Side-chain requirements for a minibinder against a bacterial peptidylprolyl isomerase

A site that combines aromatic side chains, exposed backbone and charged loops makes conflicting demands on a binder. Nonpolar surfaces must fit closely, while polar groups that lose their water need new partners. Such a site occurs on the target considered here, a peptidylprolyl isomerase from a Pseudobdellovibrionaceae bacterium. All structures are computed, and each effect described reflects a model's assessment of the predicted interface rather than a measurement.

Target sequence: MNQPFKVFHILVKHEYEAQDVIKKIHEGMSFTQAAIKFSTCSSARDGGALGSYKPGRFVETFDEAVTVMPMDTISPPIRTQFGFHIILKK

Starting 70-residue minibinder: MSEEEILNRLMSHFPGYKRENFKRFLKEKGLLKKMKSMLEKIESGNYDEMQRIKKEFEKWLDEKEKEKSQ

In the starting model, a binder loop places P15 in a pocket formed by target H9, C41, F82 and H85, while the backbones of binder G16 and K18 pair with those of target V59 and R57. Binder helix 1 lies beside target Q81 and F82, and helix 4 meets the charged target residues R45, D46, K54 and R57. Each mutant is built on and compared with the template, meaning the best design so far.

The first mutant carries S12A in helix 1, and its modelled interface improves greatly. Serine and alanine both rest against target F82, so removing the hydroxyl plausibly gives the aromatic ring a more suitable, nonpolar neighbour. Binder P15 also gains contact with target L50 and binder K18 with target V59, although binder E65 loses its salt bridge to target K54. This mutant becomes the template.

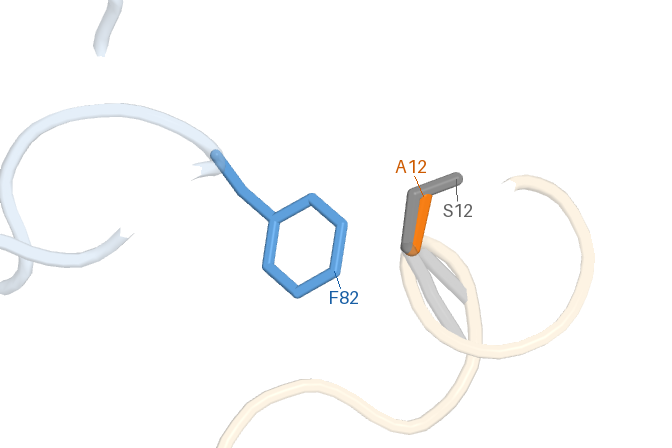
S12A beside target F82, with the old side chain in gray, the new one in orange and the target in blue. Only one of the repeated predictions is pictured each time, with dashes for its possible hydrogen bonds; the text follows the consensus of the predictions, so the two can differ.

With N8H in helix 1 and L61Q in helix 4, computed binding goes down. The hydrogen bond from binder N8 to target Q81 gives way to histidine packing against Q81 and F82, while the new glutamine lies against target R57 as leucine does. Either the lost bond or the added polarity at position 61 could be responsible.

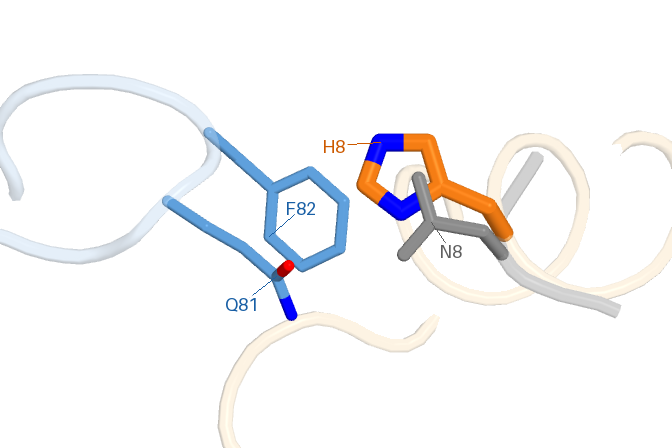
N8H with target Q81 and F82.

N8S alone makes the modelled interface deteriorate sharply. Serine lacks the hydrogen bond to target Q81 and only grazes F82, and the binder loop loses packing on target L50 and V59. Since neither replacement for N8 keeps the bond, asparagine appears to have the reach and geometry that suit it.

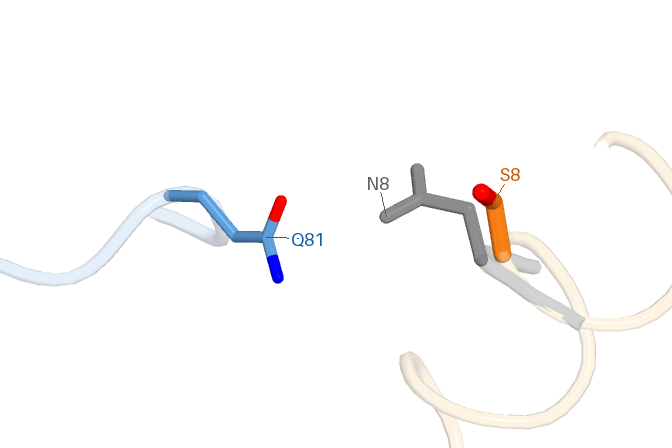
N8S with target Q81.

The substitution A12I sends computed binding far down. Alanine fits against target F82, but the isoleucine mutant cannot be placed reliably, so its contacts are unknown. Together with the serine comparison, this suggests that position 12 needs a side chain that is small as well as nonpolar.

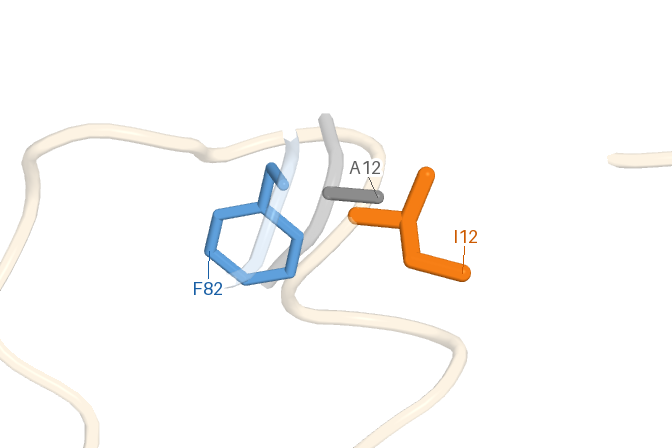
A12I beside target F82.

When N21Q lengthens an amide side chain in helix 2, the modelled interface deteriorates severely. Binder N21 only brushes target G56 in the template, and the mutant has no dependable arrangement on the target. So slight a contact does not explain so large a loss.

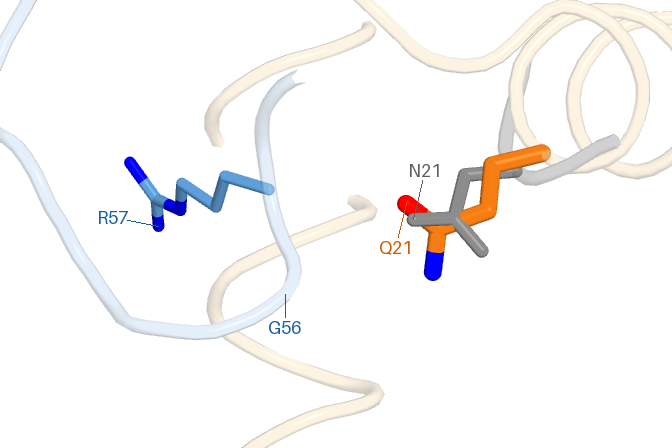
N21Q near target G56 and R57.

For P15M in the binder loop, computed binding goes down steeply. Proline nestles among target H9, C41, L50, F82 and H85, whereas methionine leaves the binding mode uncertain. A compact ring probably suits this pocket better than a long, flexible chain, and may also hold the neighbouring backbone in shape for hydrogen bonding.

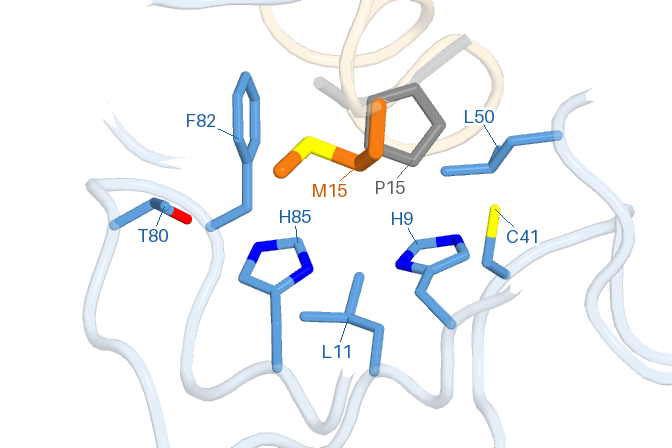
P15M among target H9, L11, C41, L50, T80, F82 and H85.

Combining Y17L with L61G causes a large deterioration of the modelled interface. Binder Y17 hydrogen-bonds to the backbone of target L50 and lies against L50, R57 and F58, of which leucine retains only the F58 contact. Glycine nearly abandons target R57, and new contacts there from binder E58 do not compensate. Both substitutions remove packing, and glycine may also loosen helix 4, so their shares remain unresolved.

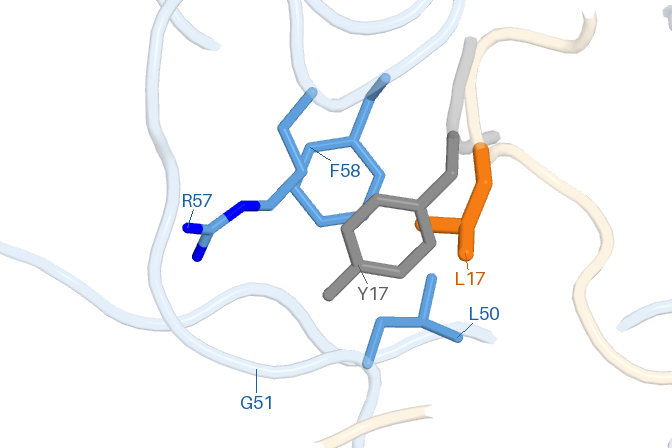
Y17L with target L50, G51, R57 and F58.

The mutant bearing G45Q and K54F shows essentially unchanged computed binding. Binder G45, in a loop, scarcely reaches target R45, and glutamine finds no lasting partner. Binder K54 hydrogen-bonds to the backbone of target A49 and leans on L50, whereas phenylalanine merely skims L50 and G51. A new contact between binder M50 and target S42 may offset these losses. The template is retained.

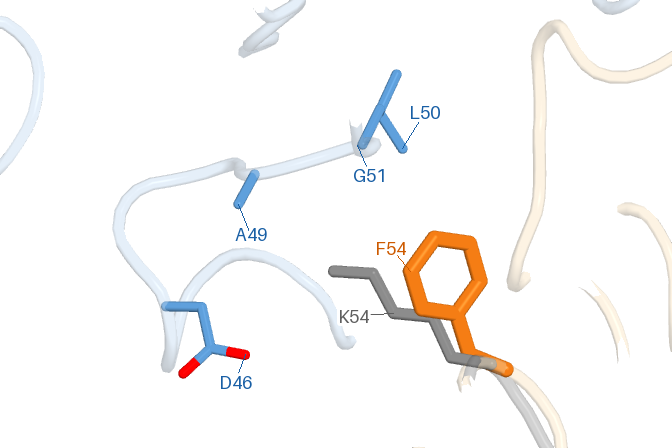
Binder K54F with target D46, A49, L50 and G51.

Y47S, in helix 4, brings computed binding down by a wide margin. The tyrosine lies across target R45 and D46 and hydrogen-bonds to D46, while the serine mutant yields no trustworthy complex. Serine keeps a hydroxyl but presumably lacks the reach and surface that the ring provides.

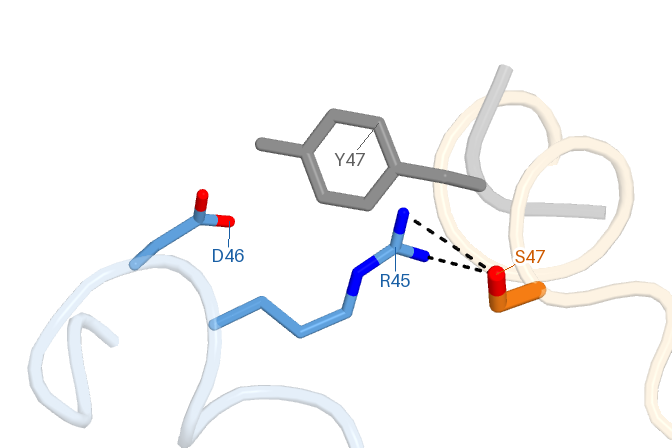
Y47S beside target R45 and D46.

With M11L and L61D together, the modelled interface deteriorates greatly. In the template, binder M11 touches target F82 and binder L61 touches target R57, but the mutant's position is unresolved. Although aspartate could in principle pair with arginine, it sacrifices nonpolar surface, and branched leucine may fit F82 less well than methionine. Neither explanation is isolated here.

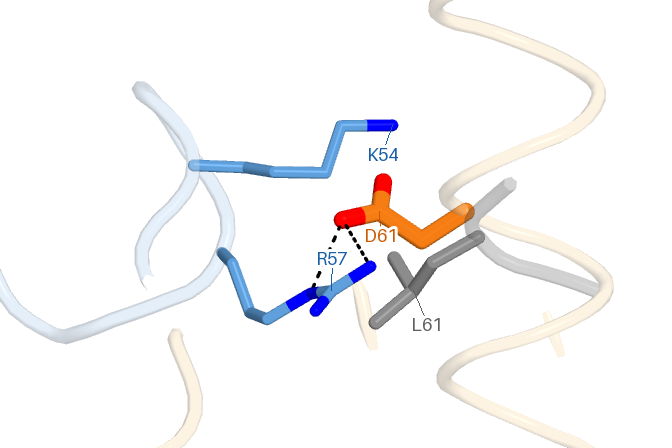
L61D near target K54 and R57.

Computed binding goes far down with the loop substitution K18M. Lysine contacts target G56, F58 and V59 while its backbone pairs with that of R57, and no reliable placement emerges for methionine. Because the two are similar in length, the loss may reflect the removal of a polar tip.

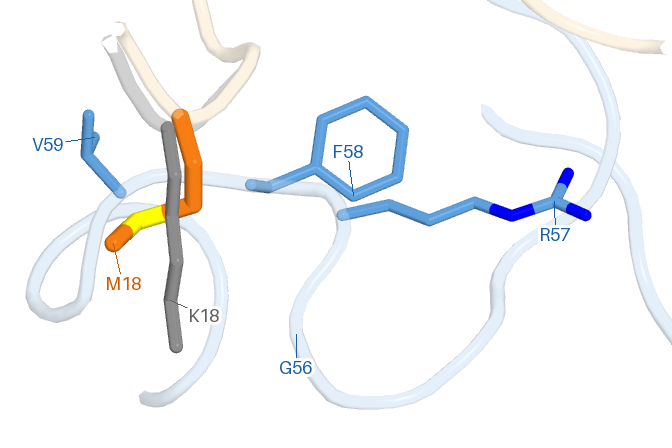
K18M with target G56, R57, F58 and V59.

Pairing K54M with E65R in helix 4 makes the modelled interface deteriorate heavily, leaving no credible bound structure. Methionine cannot supply the side-chain hydrogen bond from binder K54 to target A49. Binder E65 lies against target K54 and R57 and forms a salt bridge with R57, so an arginine there would probably be repelled. Either change could contribute.

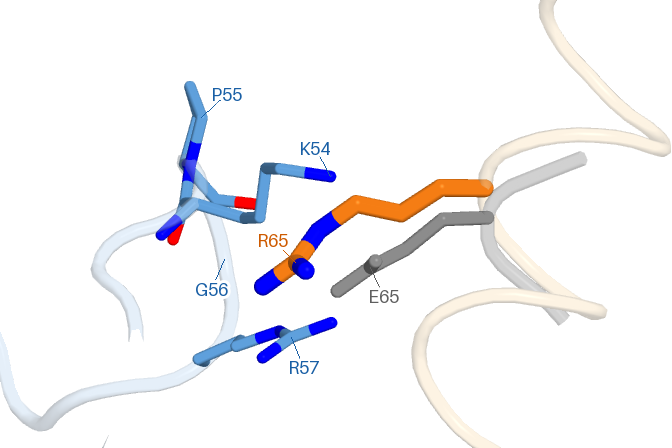
E65R, with the mutant laid onto the template's pose, near target K54, P55, G56 and R57.

With K18S, computed binding goes up substantially. Serine keeps the backbone pairing with target R57 but gives up lysine's packing on G56, F58 and V59. Binder Y17 and the backbone of binder K54 gain hydrogen bonds to target R57, and binder P15 exchanges target L50 for L11. Meanwhile, binder K54 loses its packing on target L50, and binder D62 its salt bridge to target R57. Given the methionine result, a small polar residue may be what lets the interface settle around this arginine. K18S joins S12A in the template.

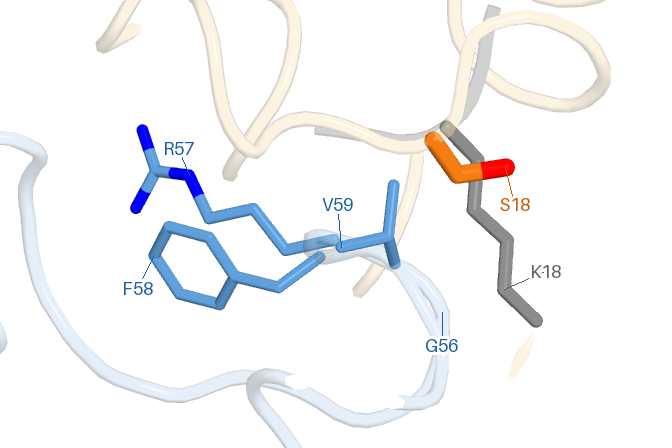
K18S with target G56, R57, F58 and V59.

On this template, K54L leads to a pronounced deterioration of the modelled interface. Binder K54 bonds to the backbone of target A49 and, through its own backbone, to target R57, whereas leucine has only a glancing contact with R57. The hydrogen bonds from binder H13 to target S42 and binder Y17 to target R57 also disappear, as does the packing of binder P15 on target H85. Since phenylalanine is tolerated alongside G45Q in the earlier template, the value of lysine probably depends on its surroundings.

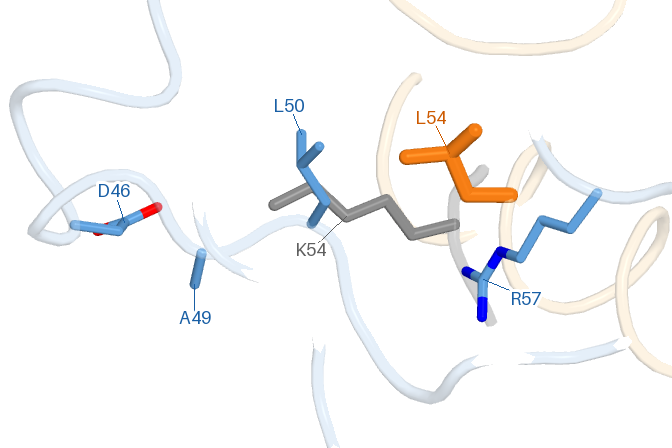
Binder K54L with target D46, A49, L50 and R57.

Y17F removes a hydroxyl, and computed binding goes down. The ring still lies against target L50, R57 and F58, but the hydrogen bonds to R57 and the L50 backbone are gone. With the packing partners preserved, the comparison points to a useful role for a polar group on the ring.

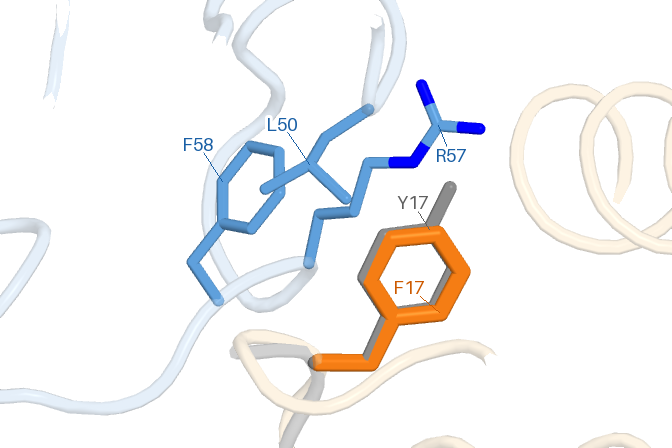
Y17F with target L50, R57 and F58.

The modelled interface deteriorates drastically when E58L is combined with D62F. Both binder acids touch target K54, with E58 forming a salt bridge to target R57 and D62 to target K54. The mutant cannot be positioned with confidence, plausibly because nonpolar replacements leave these positive charges without partners, although the individual costs are unknown.

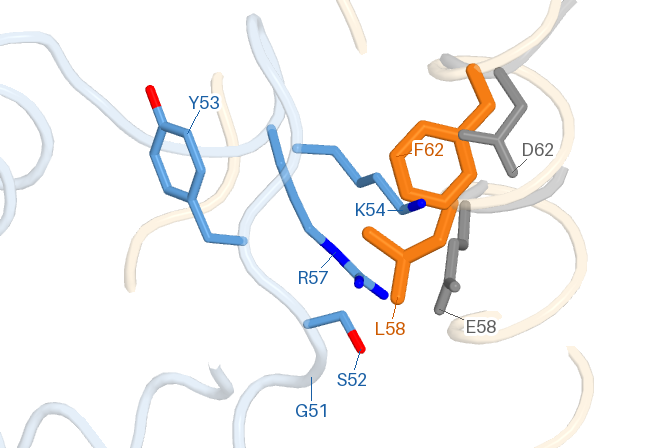
E58L and D62F, with the mutant laid onto the template's pose, near target G51, S52, Y53, K54 and R57.

In the mutant combining Y17W with K55D, the modelled interface improves. Tryptophan, whose ring NH is a donor, preserves the hydrogen bond to the target L50 backbone and the packing on R57 and F58, though not tyrosine's L50 packing or R57 bond. Neither residue at binder position 55 holds a steady target contact. Binder E58 gains a salt bridge to target K54, binder K54 packing on target L50, and binder E65 packing on target P55, while binder Y47 lets go of target D46. The larger ring may fit better, or the added negative charge may suit the basic target loop. The two cannot be separated, and both enter the template.

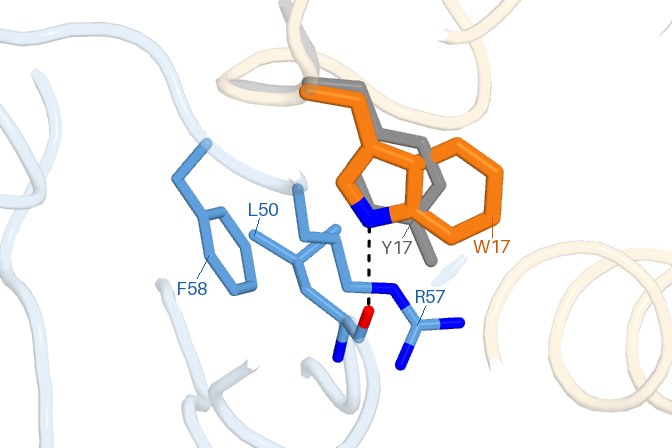
Y17W with target L50, R57 and F58.

Reversing a charge with E58R drives computed binding far down. Glutamate forms salt bridges with target K54 and R57, whereas arginine keeps no stable target contact. Binder D62 also loses its packing on target K54, and binder K54 on target L50. Replacing attraction with repulsion is the likely cause.

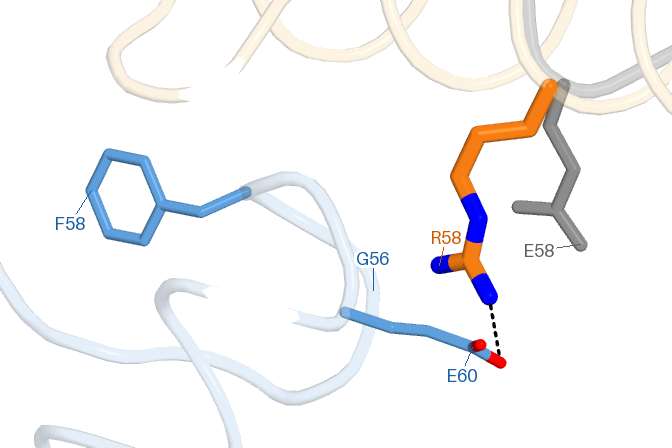
E58R, with the template binder laid onto the mutant's pose, near target G56, F58 and E60.

The best design overall carries S12A, Y17W, K18S and K55D. Its interface is predicted with confidence, and its computed binding is far above that of the starting design.

Final sequence: MSEEEILNRLMAHFPGWSRENFKRFLKEKGLLKKMKSMLEKIESGNYDEMQRIKDEFEKWLDEKEKEKSQ

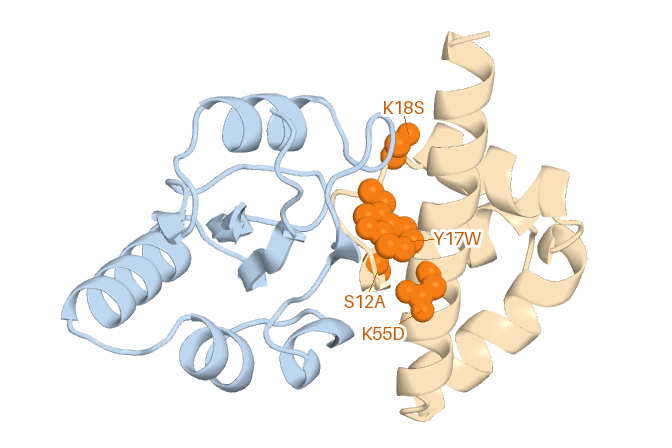
The whole final complex, with the target in pale blue, the binder in pale orange and side chains that differ from the start as orange spheres.

The predictions favor a binder whose loop seats P15 in the target's pocket and pairs the backbone at positions 16 and 18 with target V59 and R57. Binder position 17 does best with an aromatic ring that can donate a hydrogen bond, and position 18 with small, polar serine. In helix 1, the preferred residues are asparagine at 8 and alanine at 12, the latter against target F82. Asparagine is also preferred at 21, for reasons the contacts leave unclear.

Along binder helix 4, the predictions favor tyrosine at 47, lysine at 54 and an acid at 58 facing target K54 and R57. Binder L61, D62 and E65, like M11 in helix 1, appear worth keeping, though that evidence comes only from double mutants. The changes to avoid for predicted binding are added bulk at 12, loss of the proline, loss of the ring or donor at 17, a long nonpolar chain at 18, and nonpolar or positive replacements for the acids that face the target's basic loop.